# Recognizing a charged surface on a MerR family regulator

The site on this MerR family DNA-binding transcriptional regulator from Cyanophyceae posed a problem of mixed chemistry. Basic and acidic side chains lay close to nonpolar ones and to glycines, which leave their backbone exposed. The binder, an antibody Fv, had to accommodate all of these at once.

Target sequence: MLLQEKTKQIGTVASLSGVPIKTIRYYEELGLLKASGRTEGGFRLFESDVLSRLHFIKRSQSLGLSLLEIKEFLDVHDQGDLPCEHIKVKLYHVREITYD

Starting binder: VH: EVQLVESGGGLVQPGGSLRLSCAASGFDEGDYWDHWVRQAPGKGLEWVASIDTFDGVTYYADSVKGRFTISADTSKNTAYLQMNSLRAEDTAVYYCARPDDSIVDGEVLMAYWGQGTLVTVSS VL: DIQMTQSPSSLSASVGDRVTITCRASQSISDDLAWYQQKPGKAPKLLIYSASGLRSGVPSRFSGSRSGTDFTLTISSLQPEDFATYYCQQYYSTPRTFGQGTKVEIK

Co-folded model of the target and the binder:
């Protein structure tokens, strides 16, 4: 039986990503992340792709993007739309590093 | 140093109301789960209500649904329990509790507790 | 609702004894079980989380384990300060539920 879970609780996300729980909560408050649901006990659940998303956020910050610029890209990307040109240039470099 | 302090307990007649407060201090800024747990004299622990202040979602024990309301004022770092239509069986020490952010997968865990406030419902 | 059946309801023991308290969940709760210690007139104190995780500052003589829906709190060598009532609590689902408690008394 595979032990890999489809969804992860915030503590597991922090452990696997190396991003502190308070930072994950802060990104969630800013709308950079979204919990996919809650357990019966009220634990917030994240989809497994949250780890790649966190990596993208941290890399984008290291290249000088503000969290607001990162949010704008993620909002547009999540809808399948194209970001503005200025944001596209910065984020294509980050995306190339993070996903390739 | 983190601290939780309950207040608002007292003597009240059946059918009456009380509002309990849980003042938190020393916690980092941000949203927390807040829990209320009660203990009748000589009895065990009974969970009463919980709130996640991130989005205001609430949960209640069946024994208090429709009579008790949990709420929070994050600007004051305080949770509340509004208790209406009180009954003799609501007589208990009421504790508030919060998670410890350092515990992995402990988001809803009752890690820190106040010392409790006594509610006595008696005619 | 998930019932937590705790046993024994009380026990008498001497300093130095190994003490075992059990808690059974009425259905699977994964590892979402906590153990608390409560002394008279005091609030509960979290000892064990996630079935077996020892909270920082809790003495290593306390340990927790799980076998399916059966959970165990063990005190390997009872100390004078360990005479108290112990509760298990599931936090897998709502309503959150506690065991009835186990009072550990001096023999």
């Amino acid at each position: 039986m595979l032990l890999q879970e489809k969804t992860k609780q915030i503590g597991t996300v922090a452990s696997l990503s190396g991003v502190p729980i308070k930072t994950i909560r802060y990104y969630e408050e800013l709308g950079l992340l979204k919990a996919s649901g809650r357990t019966e006990g009220g634990f917030r659940l994240f989809e497994s792709d949250v780890l790649s998303r966190l990596h993208f956020i941290k890399r984008s910050q290291s290249l000088g993007l503000s969290l607001l610029e990162i949010k704008e890209f993620l909002d547009v990307h999540d809808q399948g739309d194209l970001p503005c040109e200025h944001i596209k240039v910065k984020l294509y470099h980050v995306r190339e590093i993070t996903y390739d | 140093e983190v601290q939780l302090v309950e207040s608002g307990g007292g003597l009240v007649q059946p059918g009456g109301s009380l509002r309990l407060s849980c003042a938190a201090s020393g916690f980092d800024e941000g949203d927390y789960w807040d829990h209320w747990v009660r203990q009748a004299p000589g009895k065990g622990l009974e969970w009463v209500a919980s709130i996640d202040t991130f989005d205001g979602v609430t949960y209640y024990a069946d024994s208090v649904k429709g009579r008790f309301t949990i709420s929070a004022d994050t600007s004051k770092n305080t949770a509340y329990l509004q208790m209406n239509s009180l009954r003799a069986e609501d007589t208990a020490v009421y504790y508030c509790a919060r998670p410890d952010d350092s515990i992995v997968d402990g988001e809803v865990l009752m890690a820190y507790w106040g010392q409790g406030t006594l509610v006595t419902v008696s005619s | 609702d998930i019932q937590m059946t705790q046993s024994p309801s009380s026990l008498s023991a001497s300093v130095g004894d190994r003490v075992t308290i059990t808690c059974r969940a009425s259905q699977s709760i994964s590892d979402d079980l906590a153990w608390y210690q409560q002394k008279p007139g005091k609030a509960p104190k979290l000892l064990i989380y996630s079935a077996s995780g020892l909270r920082s500052g809790v003495p290593s003589r306390f340990s927790g384990s799980r076998s399916g829906t059966d959970f165990t709190l063990t005190i390997s060598s009872l100390q004078p300060e360990d005479f108290a009532t112990y509760y298990c609590q599931q936090y897998y689902s709502t309503p959150r539920t506690f065991g009835q408690g186990t009072k550990v008394e001096i023999k």

Binder residues carry the prefix H: (heavy chain) or L: (light chain), target residues carry none, and numbering is sequential along each chain. All structures and effects were computed, and none was measured by experiment. Each variant was made from the best design so far, the baseline, and compared with it.

## 1. H:D28N + H:D52K + H:D55S

H:D28 in CDR-H1 formed a salt bridge with K22, while H:D52 and H:D55 in CDR-H2 paired with R38. With these substitutions in the binder, predicted affinity fell sharply, and the baseline stood. No reliable pose emerged. Removing the carboxylates and placing a lysine near R38 probably spoiled the charge match, although the individual effects could not be separated.

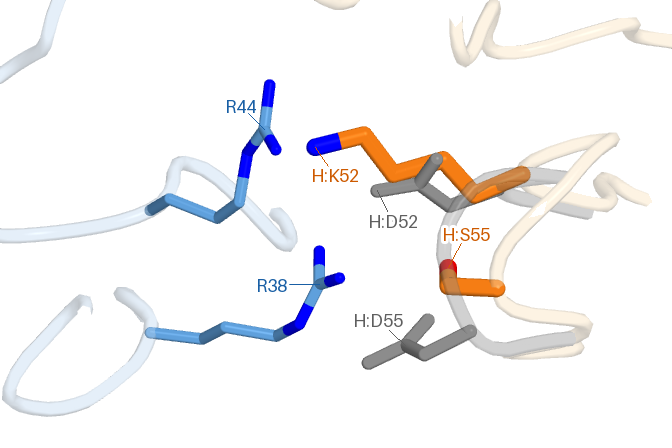
H:D52K and H:D55S near R38 and R44, with the variant laid onto the earlier pose; in the close-ups, old side chains are gray, new ones orange and target residues blue. In every panel, a dashed line is a polar contact in that particular model; the text follows the consensus of the predictions, so the two can differ.

## 2. L:Y91V

L:Y91 in CDR-L3 rested against F43. With valine there, the binder was predicted to bind about equally well, and the substitution was not kept. Valine still reached F43, suggesting that an aromatic partner was unnecessary. Elsewhere, H:D105 settled against T12 and H:E107 lost its salt bridge with R44.

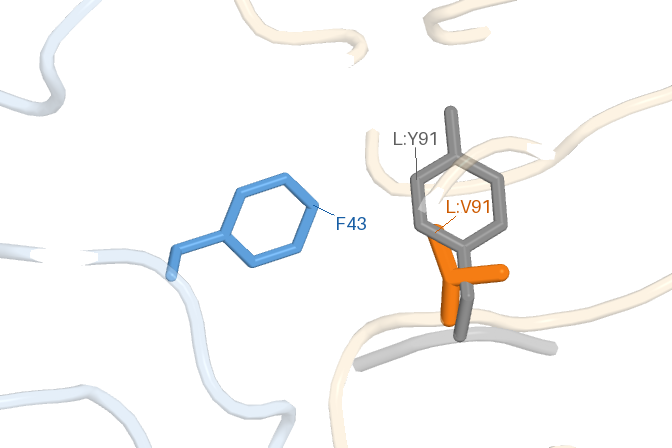
L:Y91V beside F43.

## 3. H:D105Y

H:D105 in CDR-H3 hydrogen-bonded to the side chain and backbone of T12. There was reason to expect stronger binding with tyrosine, and this variant became the baseline. The ring lay against helical G11 and T12, while H:E29 lost its backbone hydrogen bond to K22. A glycine leaves room for a ring to approach a helix closely, and covering that surface may have been worth more than polar bonds in competition with water.

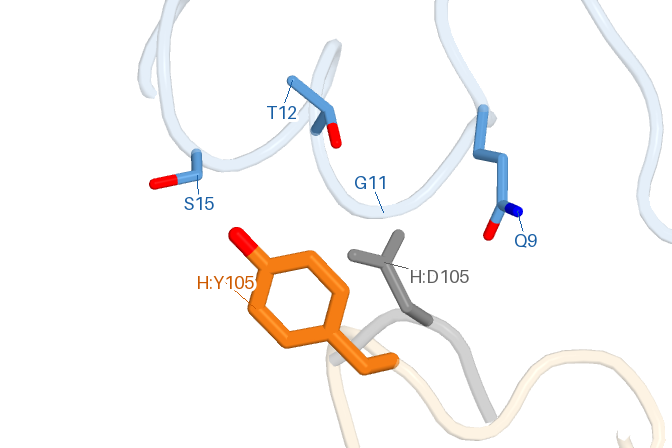
H:D105Y with Q9, G11, T12 and S15.

## 4. H:W33F

H:W33 in CDR-H1 covered G42. Phenylalanine was expected to leave the stability of the complex about unchanged and was not adopted. The smaller ring still covered G42, which gained contact with H:V108 and lost it with H:Y59. These shifts may have offset each other.

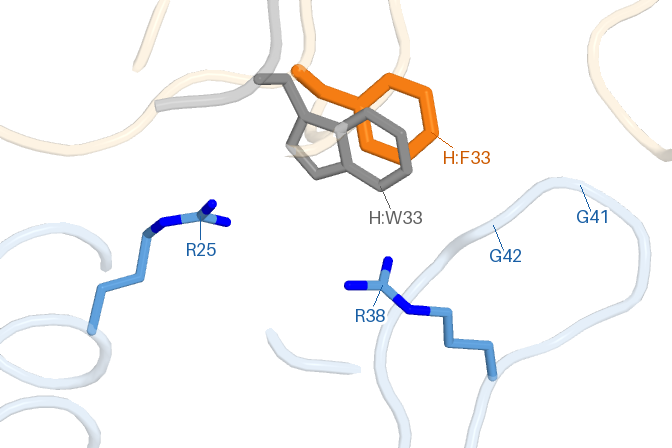
H:W33F among R25, R38, G41 and G42.

## 5. H/L interface residue: L:Y91L

The baseline still had L:Y91 against F43. When leucine replaced it, predicted affinity held roughly level, and tyrosine stayed. Leucine only grazed G41 and F43, and both the H:D28 salt bridge with K22 and an L:T94 hydrogen bond to the E40 backbone disappeared. The contacts did not explain why these losses cost so little.

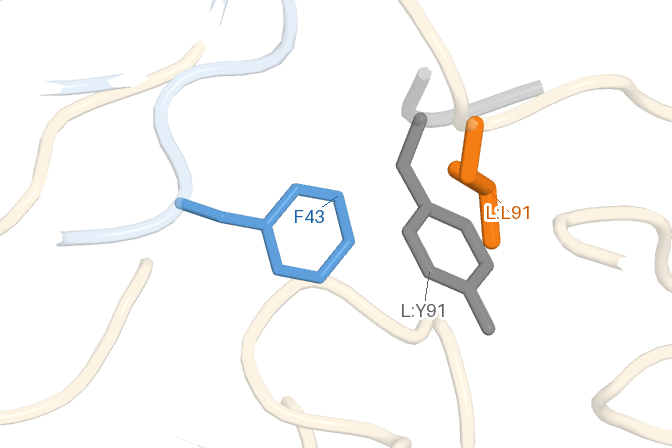
L:Y91L beside F43.

## 6. H:F54Q + L:T94V

H:F54 in CDR-H2 leaned on E28, and L:T94 in CDR-L3 hydrogen-bonded to the E40 backbone. With both substitutions made, the binder was predicted to bind better, and both were carried forward. Glutamine maintained the contact with E28. Valine gave up the hydroxyl's hydrogen bond but kept the backbone-to-backbone bond with E40 and added contact with G41. An amide plausibly suited the charged helix, and a methyl group the glycine loop, but neither substitution was tested alone.

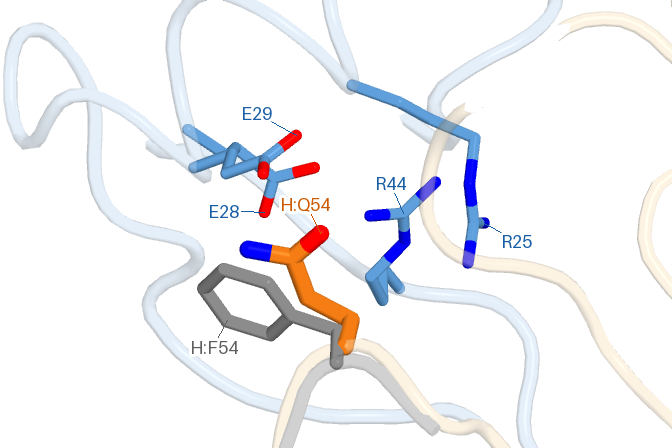
H:F54Q with R25, E28, E29 and R44.

## 7. L:Y92T

The backbone of L:Y92 hydrogen-bonded to that of G41. Threonine was expected to make binding neither much stronger nor much weaker, so the baseline remained. The bond survived, as was reasonable for an interaction that used no side-chain atoms. New links from H:Y32 and H:D101 to K22 brought no evident benefit.

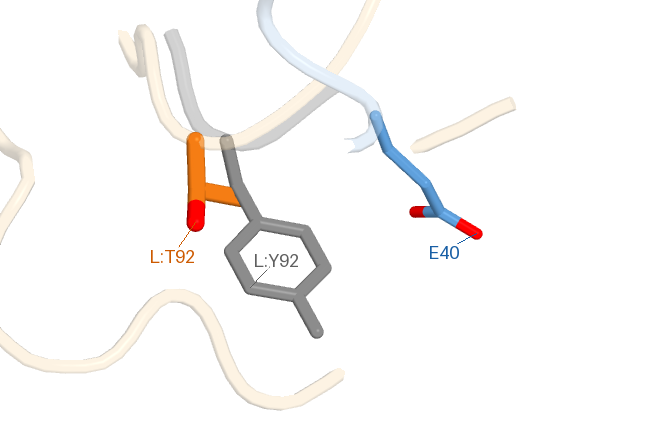
L:Y92T near E40.

## 8. H:G30N + H:V57E + H:D101E

H:G30 in CDR-H1 lay just within reach of E29, H:V57 in CDR-H2 rested on R38, and H:D101 in CDR-H3 brushed I21 and K22. The combination was expected to weaken the complex and was dropped. H:N30 skimmed R25, Y26 and E29, and H:Q54 lost contact with E28. H:E57 met R38 and H:E101 met K22, but neither formed a salt bridge. The carboxylates may have shed water without gaining a compensating ion pair.

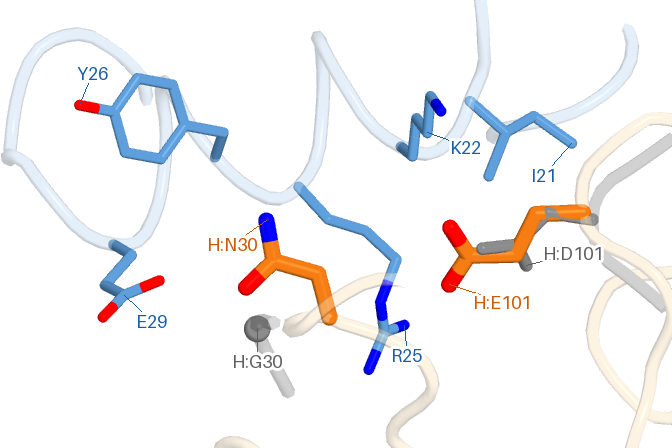
H:D101E and H:G30N with I21, K22, R25, Y26 and E29.

## 9. H:V57S + H:V108I

H:V57 lay against R38, and H:V108 in CDR-H3 against F43. When serine and isoleucine took their places, predicted affinity fell, and both valines were retained. Isoleucine still met F43, but serine scarcely reached R38, and H:E107 lost its hydrogen bond to the R44 backbone. Either reduced cover over the arginine or crowding within CDR-H3 could have been responsible.

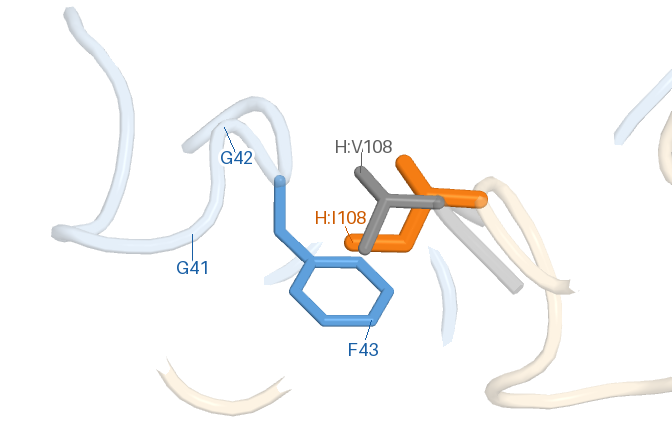
H:V108I with G41, G42 and F43.

## 10. H:I103M + H:V104T + L:V94S

In CDR-H3, H:I103 grazed I21 and H:V104 sat against G11, while L:V94 engaged E40 and G41. With these substitutions, the binder was predicted to bind far worse, and none was kept. The complex could not be modelled with confidence. Both valines had been exchanged for polar residues beside target glycines, so lost nonpolar contact was a possible but unproven cause.

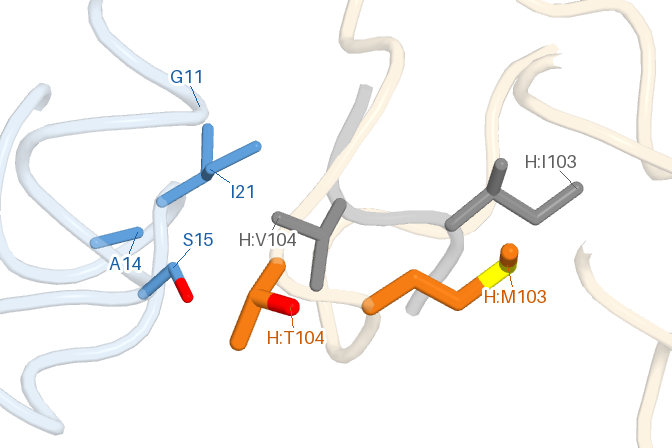
H:V104T and H:I103M with G11, A14, S15 and I21.

## 11. H:W33F

H:W33 still covered G42, now in a baseline containing H:Q54 and L:V94. There was reason to expect stronger binding with phenylalanine, which joined the baseline. The ring kept its contact with G42. H:Q54 left E28 and hydrogen-bonded to R44, H:D55 gained a salt bridge with R44, and H:Y32 bonded to K22. The smaller ring may have let CDR-H2 settle toward R44. Since the same substitution had been neutral in variant 4, its value apparently depended on the surrounding sequence.

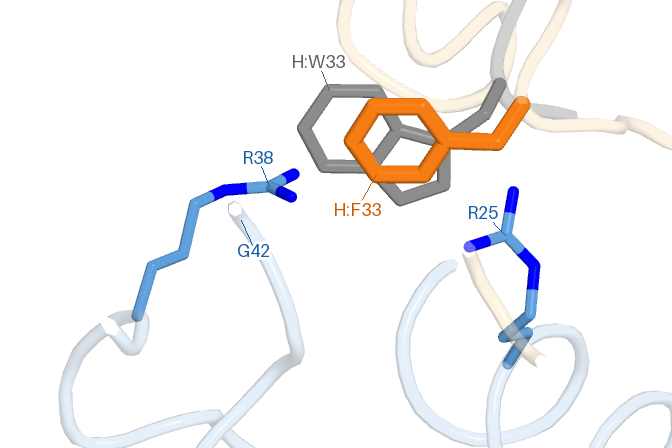
H:W33F among R25, R38 and G42.

## 12. H:Q54F + H:V104G + H:Y105D

H:Q54 touched E29 and hydrogen-bonded to R44, H:V104 covered G11, and H:Y105 covered G11 and T12. These substitutions were expected to weaken the complex greatly and were discarded. Phenylalanine met E28 and E29 but could not hydrogen-bond to R44, and H:G104 and H:D105 made only glancing contacts. The H:D55 salt bridge with R44 and the L:V94 contact with G41 also vanished. Uncovering G11 and loosening the hold on R44 could both have contributed.

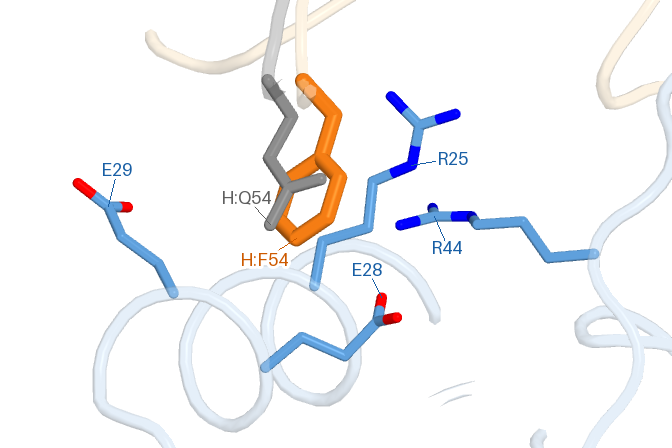
H:Q54F with R25, E28, E29 and R44.

## 13. H:Y32P + L:Y91I + L:V94W

H:Y32 in CDR-H1 hydrogen-bonded to K22, L:Y91 met F43, and L:V94 fitted against E40 and G41. With proline, isoleucine and tryptophan introduced, predicted affinity dropped steeply, and the baseline stood. No trustworthy binding geometry was found. Because position L:91 had tolerated other aliphatic residues, likelier causes were proline distorting CDR-H1 or tryptophan crowding the target loop.

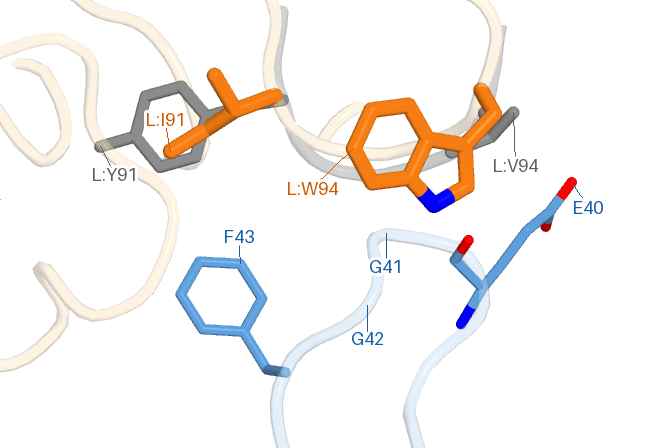
L:V94W and L:Y91I with E40, G41, G42 and F43.

## 14. L:V94K

L:V94 touched G41 and shared a backbone hydrogen bond with E40. With lysine there, the binder was predicted to bind worse, so valine stayed. Lysine lost both interactions and only brushed E40, forming no salt bridge. H:V57 also left R38, while H:V108 gained contact with G42. A compact side chain that allowed the backbones to meet seemed more useful here than an opposite charge.

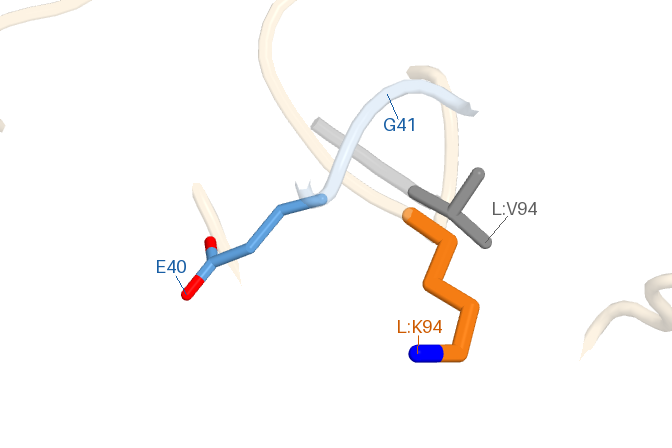
L:V94K beside E40 and G41.

## 15. H:D101M + H:E107Q + H:V108Y

H:D101 formed a salt bridge with K22, and H:V108 touched F43. H:E107 in CDR-H3 lay against I10 and F43, paired with R25 and R44, and hydrogen-bonded to the R44 backbone. There was reason to expect much weaker binding from this set, which was not adopted. Its pose remained unresolved. Neutralizing the well-connected glutamate was a plausible cause, though the bulk of H:Y108 or the change at H:101 may also have mattered.

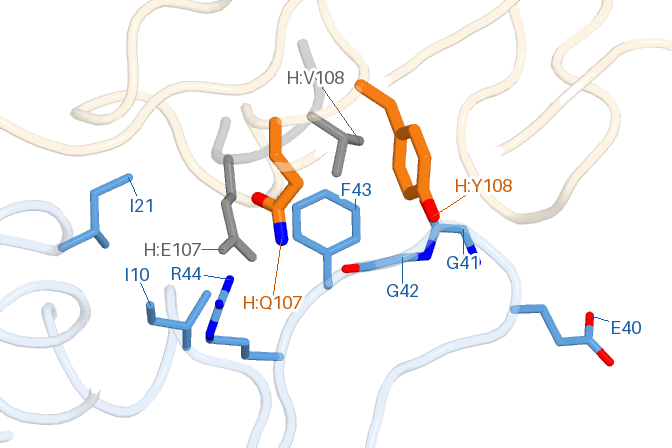
H:E107Q and H:V108Y, with the variant laid onto the earlier pose, near I10, I21, F43 and R44.

## 16. H:G30A + H:Y32S + H:D101Y

All of these residues faced K22: H:G30 grazed it, H:Y32 hydrogen-bonded to it, and H:D101 formed a salt bridge with it. The substitutions were expected to strengthen the complex and entered the baseline together. H:Y101 spread across I21, K22 and R25 and hydrogen-bonded to R25. H:A30 made no persistent contact, and H:S32 only skimmed R25. At K22, H:D28 regained its salt bridge while H:E29 lost a backbone hydrogen bond. Tyrosine can cover the hydrocarbon stems of basic residues while bonding to their tips, which may explain the gain, though its contribution was not isolated.

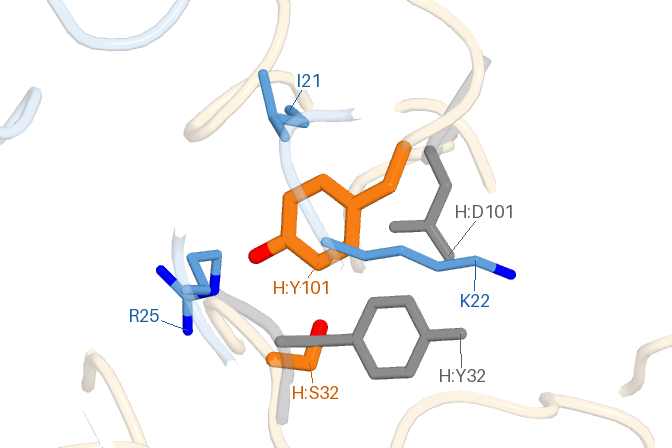
H:D101Y and H:Y32S with I21, K22 and R25.

## 17. H:Q54Y + H:Y101G + H:Y105D

H:Q54 engaged E29 and R44, H:Y101 spanned I21, K22 and R25, and H:Y105 covered G11 and T12. When all were replaced, predicted affinity fell sharply, and the baseline was retained. H:Y54 touched E28, E29 and R44 and hydrogen-bonded to the E29 backbone. H:D105 met Q9 and hydrogen-bonded to G11 and T12, but H:G101 hardly reached I21. Salt bridges from H:D28 to K22 and from H:D52 to R25 and R44 were lost. The new hydrogen bonds apparently could not make up for the missing aromatic cover and ion pairs.

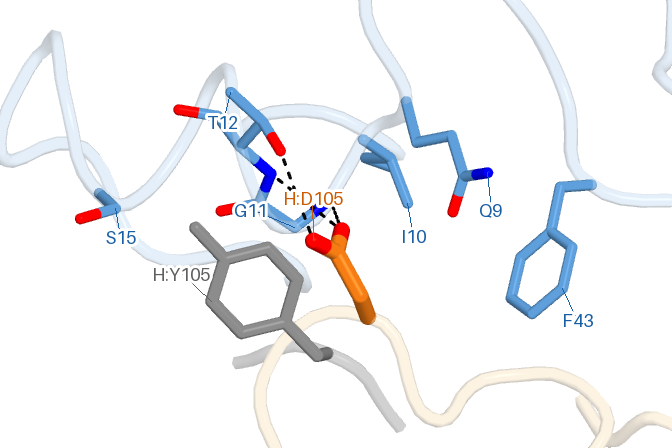
H:Y105D with Q9, I10, G11, T12, S15 and F43.

## The resulting design

Variant 16 was the best overall, with a confidently modelled interface and far stronger predicted binding than the starting design. It carried H:G30A + H:Y32S + H:W33F + H:F54Q + H:D101Y + H:D105Y + L:T94V.

Final binder: VH: EVQLVESGGGLVQPGGSLRLSCAASGFDEADSFDHWVRQAPGKGLEWVASIDTQDGVTYYADSVKGRFTISADTSKNTAYLQMNSLRAEDTAVYYCARPDYSIVYGEVLMAYWGQGTLVTVSS VL: DIQMTQSPSSLSASVGDRVTITCRASQSISDDLAWYQQKPGKAPKLLIYSASGLRSGVPSRFSGSRSGTDFTLTISSLQPEDFATYYCQQYYSVPRTFGQGTKVEIK

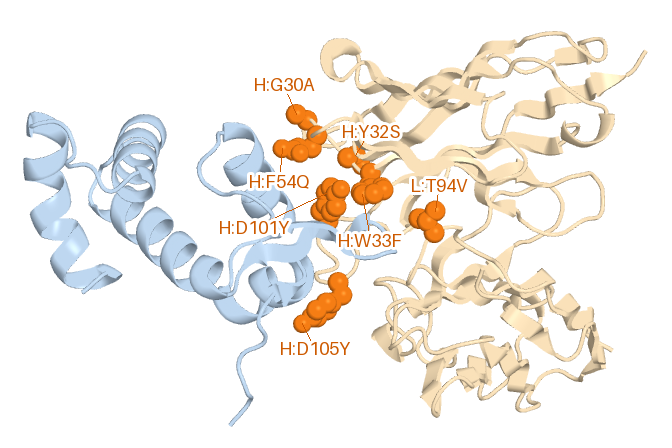
The whole final complex, with the target pale blue, the binder pale orange and side chains that differ from the start as orange spheres.

## What the target asked of a binder

The predictions favored carboxylates at H:28, H:52, H:55 and H:107, facing K22, R25, R38 and R44, with glutamine at H:54 also bonding to R44. They favored tyrosine at H:105 over G11 and T12, tyrosine at H:101 across I21, K22 and R25, and, in the later background, phenylalanine at H:33 over G42. Compact valines at H:57, H:104, H:108 and L:94 supplied nonpolar contact with R38, G11, F43 and G41, respectively. CDR-L3 held the E40–G41 loop largely through backbone hydrogen bonds, and L:91 and L:92 tolerated smaller side chains.

The predictions disfavored lysine at L:94 and aspartate at H:105. They also argued against removing the acids that paired with the arginines, stripping nonpolar cover from the helices, or adding charges that found no partner, although those lessons rested mainly on combined substitutions.